Engineer: The target is tRNA (Adenine22-N1)-methyltransferase from Facklamia, possibly just one domain of it.

Target sequence: MKKINLSKRLKSVAHWIETQVPSPIHLLDIGSDHAYLPIALIQAGIIQSAIAGEVVEGPYQSALSQSIECQVTDRLHVRLGDGYQVLKEDDHVNVTSICGMGGQLIRKILEEGLLEHKLTPRLVLQANNHEELLRSFLWEHGYRIELEQWLQDKGKTYNLMFASQVGKVINYSTRDLKMGKKDRIIFDASYLEYCQHQISSLNRIIEEMSQAQSKDANFDQTIDSMQNKLNWFKEEVERCPFC

Starting minibinder: MTKEEKEELKESLKDLLKEFAKIMFKNGNDTDDIYEMAEILIDAMEDVFGFDEEFSKSLRKVVKELIKERQ

Analyst: Every structure here, and every judgment of whether binding rises, falls or holds, is computed rather than measured.

Engineer: What does L16M+I23T+M37L+F49H do to the starting binder?

Analyst: It ranks about the same, so the start remains the incumbent. In the binder's first helix, M16 keeps leucine's contacts with target M209 and F219, while the smaller T23 loses Q211 and only grazes E208. In the second helix, L37 trades target R204 for S201, and H49 lets go of Q221. Binder S12 and E19 also lose hydrogen bonds. The contacts don't explain why these losses cost so little.

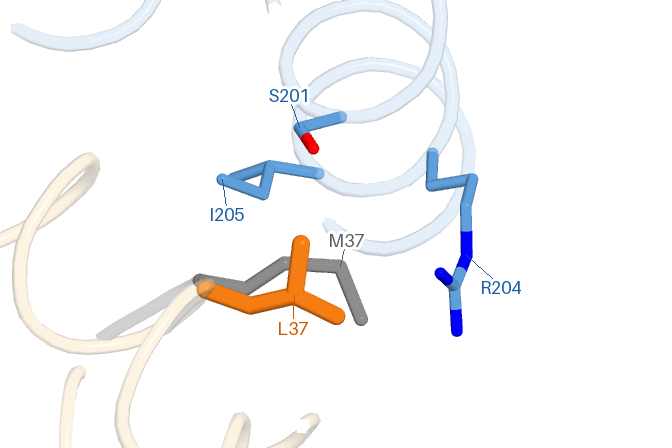
M37L beside target S201, R204 and I205, with the old side chain gray, the new one orange and target residues blue. Dashes in these pictures mark polar contacts in a single prediction; the discussion ignores those that don't recur across predictions.

Engineer: How about E19R+V48Y+F49M+E53K?

Analyst: This is expected to be a much weaker binder. Y48 adds hydrogen bonds to target N218 and Q221, but R19 loses A212 and Q213, M49 loses N218 and Q221, and K53, in the third helix, loses Q104. The binder also shifts. Tyrosine's gains apparently cannot offset the rest, though no one substitution can be blamed.

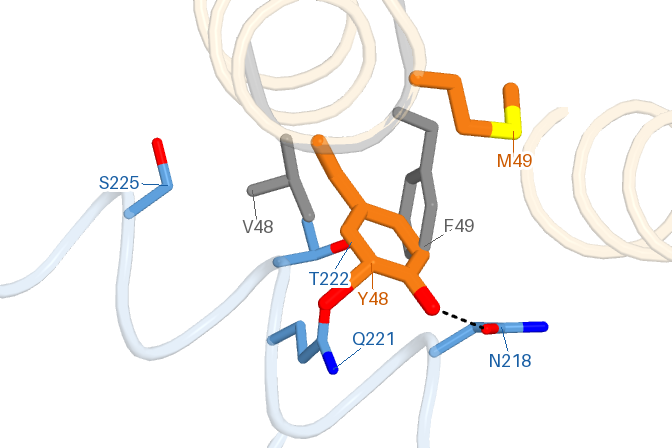
V48Y+F49M with target N218, Q221, T222 and S225.

Engineer: And M37F+D47E, both in the second helix?

Analyst: Predicted affinity decreases. F37 keeps target R204 and I205 and adds S201. The longer E47 retains the salt bridge to target K178, forms another with K229 and hydrogen-bonds to S225. These look like gains, so the contacts leave the decline unexplained.

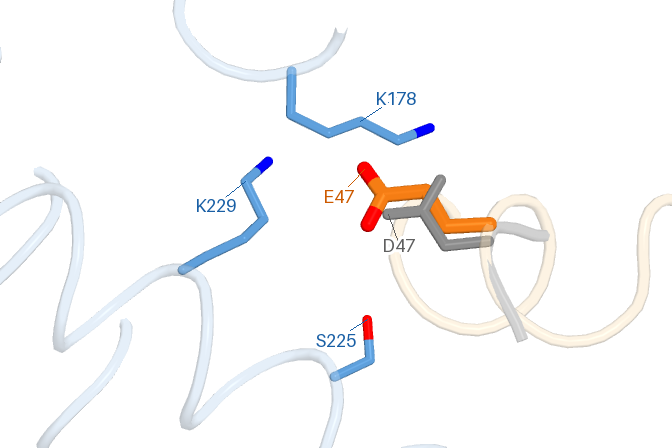
D47E with target K178, S225 and K229.

Engineer: What happens with E36A+L41I+A44L+R60E?

Analyst: It ranks far lower, and the binder cannot be placed reliably, so the new contacts are unknown. In the incumbent, E36 hydrogen-bonds to target H197, L41 lies against M209 and M226, A44 touches M226, and R60 just brushes H130. Losing that hydrogen bond or crowding the methionines could be responsible, but both are guesses.

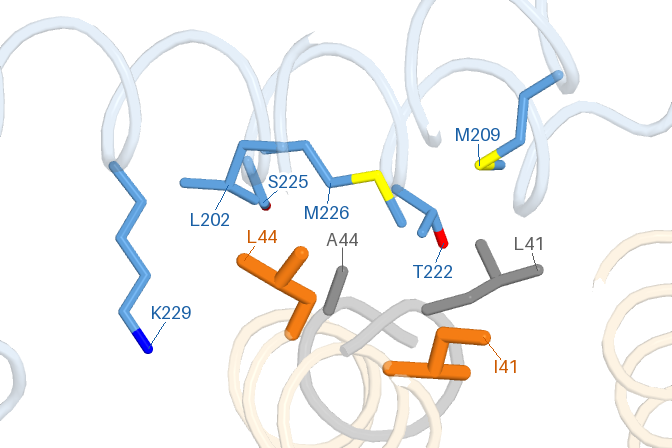
A44L+L41I with target L202, M209, T222, S225, M226 and K229.

Engineer: Where does L16E+I23T+V48I+E53D land?

Analyst: It is a much poorer predicted binder. Leucine 16 sits against hydrophobic target M209 and F219; glutamate hydrogen-bonds to S214, but leaves M209 and brings its negative charge near D216. That mismatch is a plausible cause, especially as I23T and the lost S12 and E19 hydrogen bonds also appear in the neutral first variant. Meanwhile, I48 extends to target T222 and S225, and D53 hydrogen-bonds to Q104.

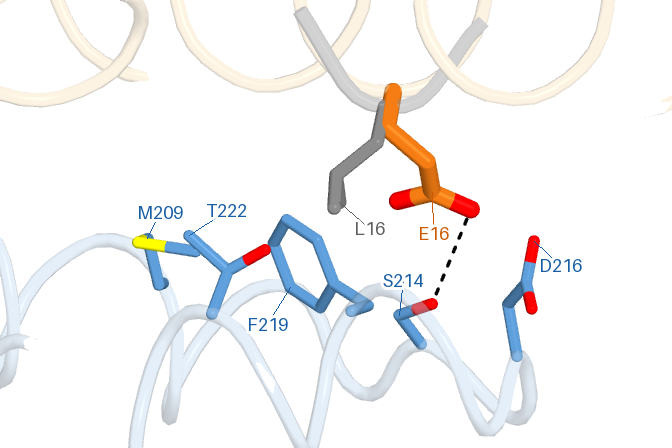
L16E with target M209, S214, D216, F219 and T222.

Engineer: What about L9V+M37Y?

Analyst: Predicted affinity increases, and this becomes the incumbent. In the first helix, V9 settles against target N218, which leucine only skims. Y37 covers S201 as well as R204 and I205, although binder D33 loses its salt bridge to R204. Closer packing may be the benefit. Yet phenylalanine reaches the same residues in a variant that ranks lower, so the ring alone is no explanation, and the credit stays shared.

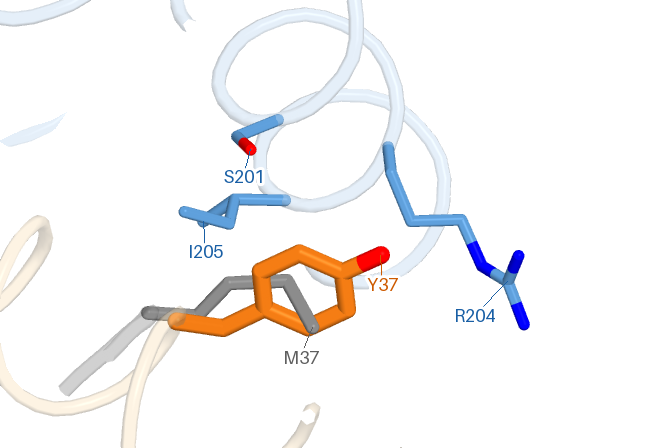
M37Y with target S201, R204 and I205.

Engineer: From that incumbent, what does F20Y+N27D give?

Analyst: The pair is computed to be strongly unfavorable. F20, in the first helix, rests on target I205 and M209, whereas Y20 touches only E208. D27 gives up asparagine's hydrogen bonds to E208 and Q211 for a salt bridge with R204, and the binder moves. A hydroxyl may suit that hydrophobic patch poorly, and an acid may be unwelcome beside E208.

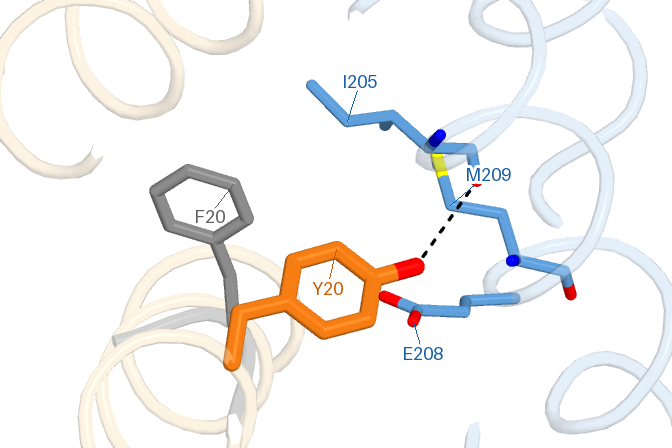
F20Y with target I205, E208 and M209, the old binder laid onto the new pose.

Engineer: How does V9M+F20Q+I40L+E53R fare?

Analyst: It ranks far below the incumbent, again with the binder displaced. Polar Q20 leaves target I205 and M209 for E208. M9 moves from N218 to F219, L40 keeps I205 but swaps L202 for S201, and R53 loses Q104. Uncovering the patch beneath position 20 is a likely contributor.

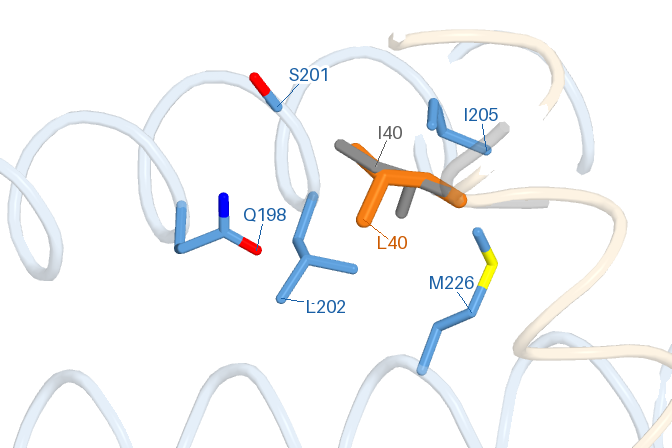
I40L with target Q198, S201, L202, I205 and M226.

Engineer: And E11K+N29Y?

Analyst: Predicted affinity is essentially unchanged, so the incumbent stays. Position 11 has no lasting target contact with either charge. In the loop after the first helix, Y29 lies against target R204 and E208, keeping the hydrogen bond to E208 but not to R204. Binder N27 loses its bond to Q211. The gains and losses may simply cancel.

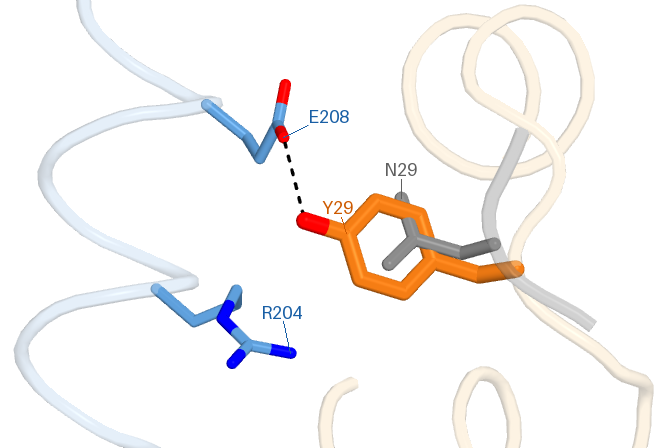
N29Y with target R204 and E208.

Engineer: What comes of E19I+F20S+Y37H+E53T?

Analyst: Predicted affinity decreases sharply. Small, polar S20 hydrogen-bonds to target E208 but leaves I205 and M209. H37 loses S201, I19 and T53 drop their target contacts, and the binder shifts. Once more, losing the patch under F20 accompanies a changed pose, which suggests that this ring helps seat the binder.

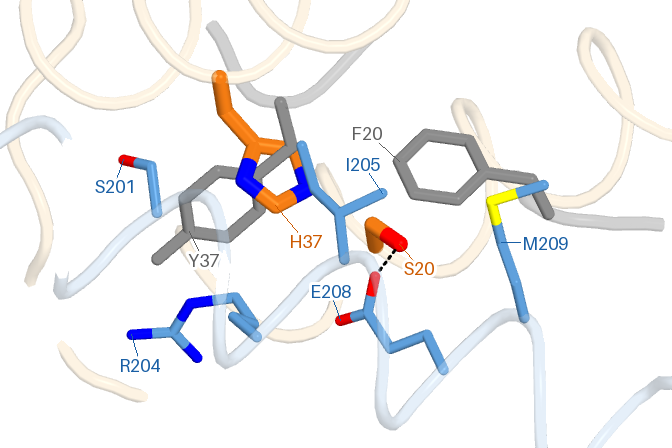
Y37H+F20S with target S201, R204, I205, E208 and M209.

Engineer: How does V9T+M24L+N27K+D47E compare?

Analyst: It is expected to be a far weaker binder. T9 loosens from target N218, L24 still touches E208, and E47 keeps the K178 salt bridge while no longer sitting near the like charge of E132. K27 forms a salt bridge with E208 and retains the hydrogen bond to Q211. Little here accounts for so large a drop.

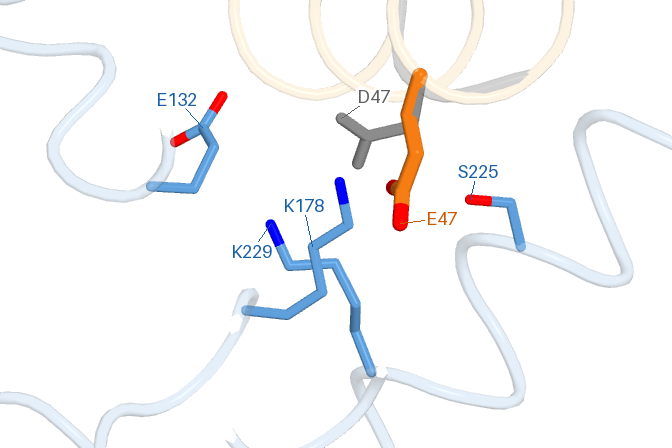
D47E with target E132, K178, S225 and K229.

Engineer: What about N27R+D43Y?

Analyst: That is a poorer predicted binder. R27 pairs with target E208 but loses the hydrogen bond to Q211. In the second helix, D43 has a salt bridge to target K229, albeit close to acidic E132; Y43 gives that up and hardly reaches N129. Either loss could matter.

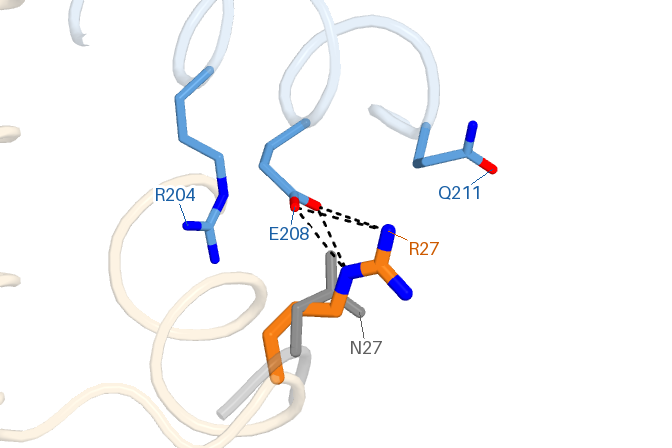
N27R with target R204, E208 and Q211.

Engineer: And L16I+D43L+A44E+D47E?

Analyst: This is expected to be a stronger binder and becomes the incumbent. I16 keeps target F219 and trades M209 for N218. L43 removes an acid near E132 and nestles against N129 and H130. E44 keeps alanine's contact with M226, hydrogen-bonds to S225 and forms a salt bridge with K229. E47, though still near E132, bridges both K178 and K229, and binder E46 gains a hydrogen bond to H130. The acids seem better placed to meet the lysines, but D47E also occurs in lower-ranking variants, so the gain belongs to the combination.

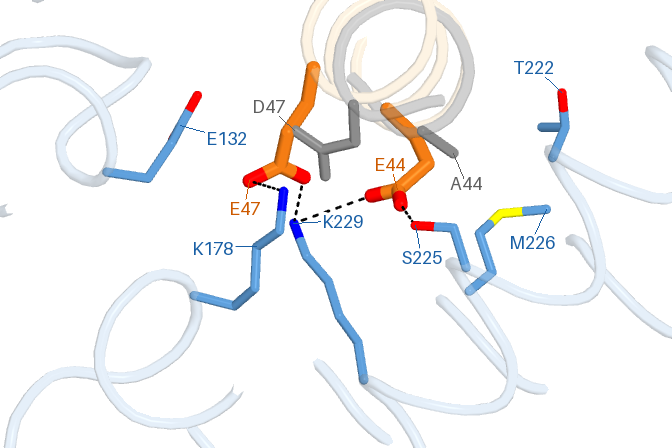
D47E+A44E with target E132, K178, T222, S225, M226 and K229.

Engineer: On that background, what does F20M+N29W+E46T+V48Y do?

Analyst: It ranks much lower. M20 keeps target E208 and M209 but loses I205, and T46 loses the hydrogen bond to H130. W29 lies against R204 and E208 without asparagine's bond to R204, while Y48 adds S225. Binder I23 and M24 also come away from E208. Even a hydrophobic replacement may not match phenylalanine's shape, though the other substitutions cloud that reading.

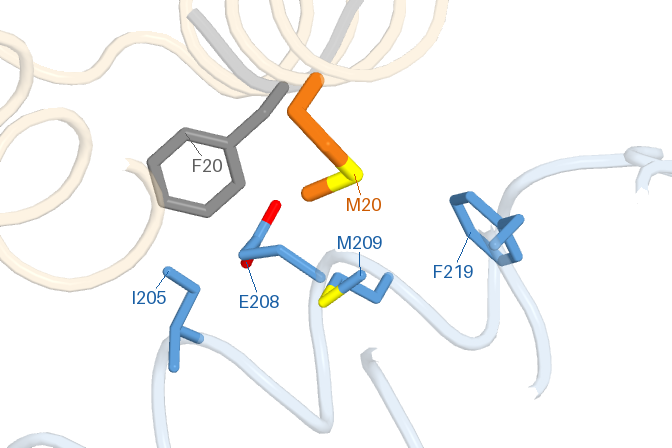
F20M with target I205, E208, M209 and F219.

Engineer: What is the effect of E44S+E47M?

Analyst: It is computed to be highly unfavorable. S44 touches only target M226, and M47 stays against E132 and K178 but has no charge. The salt bridges to K178 and K229 vanish, along with the S225 hydrogen bond, and binder L43 loses N129 and H130. Since only these glutamates change, they matter at least as a pair, probably by complementing the lysines.

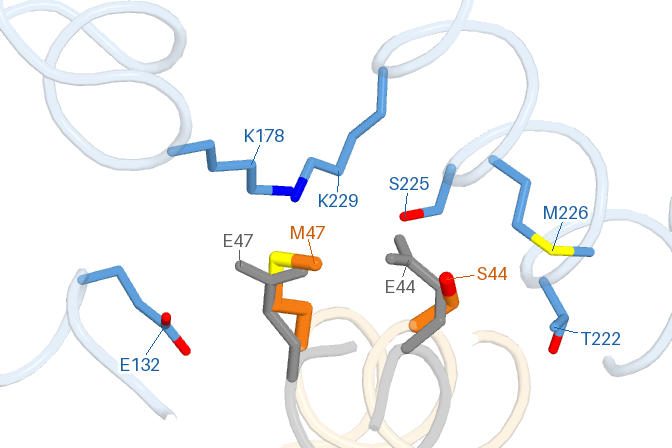
E47M+E44S with target E132, K178, T222, S225, M226 and K229.

Engineer: How about E19D+N29Y?

Analyst: It ranks level with the incumbent, which stays. The shorter D19 no longer reaches target A212 or Q213, and Y29 exchanges a hydrogen bond to R204 for one to E208, lying against both. As N29Y also appears in an earlier neutral variant, the contacts at 19 look dispensable.

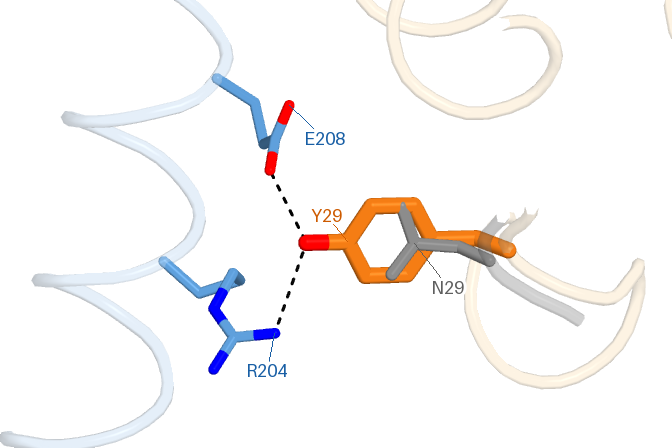
N29Y beside target R204 and E208.

Engineer: And S12R+N29A?

Analyst: Predicted affinity holds about steady, leaving the incumbent in place. In the first helix, R12 touches target D216 and N218, replacing serine's hydrogen bonds to them with a salt bridge to D216. A29 loses the hydrogen bond to R204. Either both positions are tolerant or the effects balance.

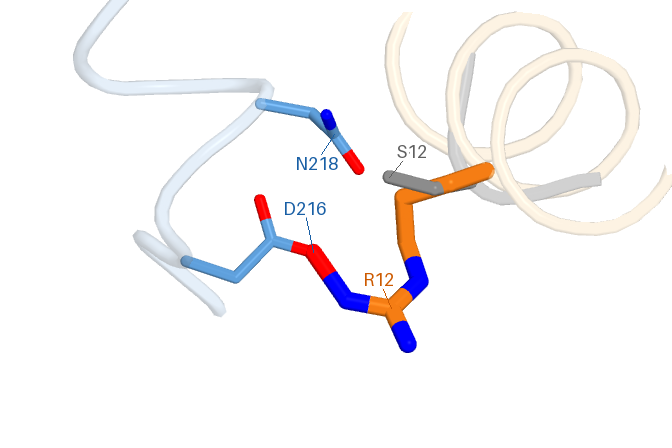
S12R with target D216 and N218.

Engineer: Which design is best overall?

Analyst: The one carrying L9V+L16I+M37Y+D43L+A44E+D47E. It ranks far higher than the start, and its interface is predicted with confidence.

Final sequence: MTKEEKEEVKESLKDILKEFAKIMFKNGNDTDDIYEYAEILILEMEEVFGFDEEFSKSLRKVVKELIKERQ

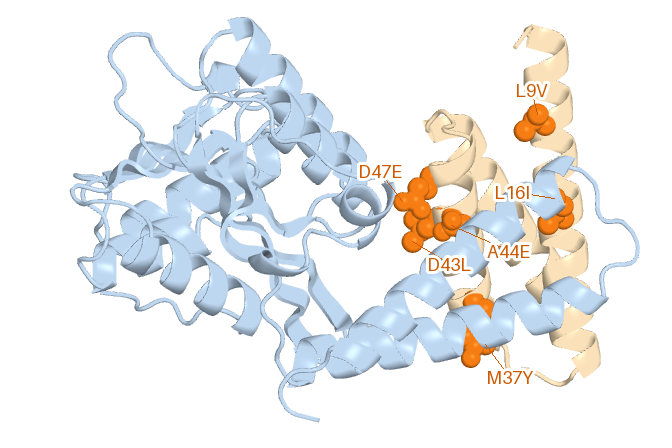
The whole final complex, with the target pale blue, the binder pale orange and side chains that differ from the start as orange spheres.

Engineer: So what does this target want from a binder?

Analyst: The predictions favor hydrophobic cover for target I205, M209, F219 and M226, supplied by binder I16, F20, Y37, I40 and L41. Every variant replacing F20 ranks far lower, although it is never changed alone. They also favor glutamates at binder 44 and 47, facing target K178, S225 and K229, alongside leucine at 43 against N129 and H130. Neutral N27 suits target E208 and Q211, while V9, V48 and F49 line the region around N218 and Q221. Binder positions 11, 12, 19 and 29 appear more forgiving.

The predictions argue against an acid at 16, a polar side chain at 20, either charge at 27, and removing both acids at 44 and 47. Most of these lessons come from combined substitutions, and an added hydrogen bond or salt bridge does not by itself mean higher predicted affinity.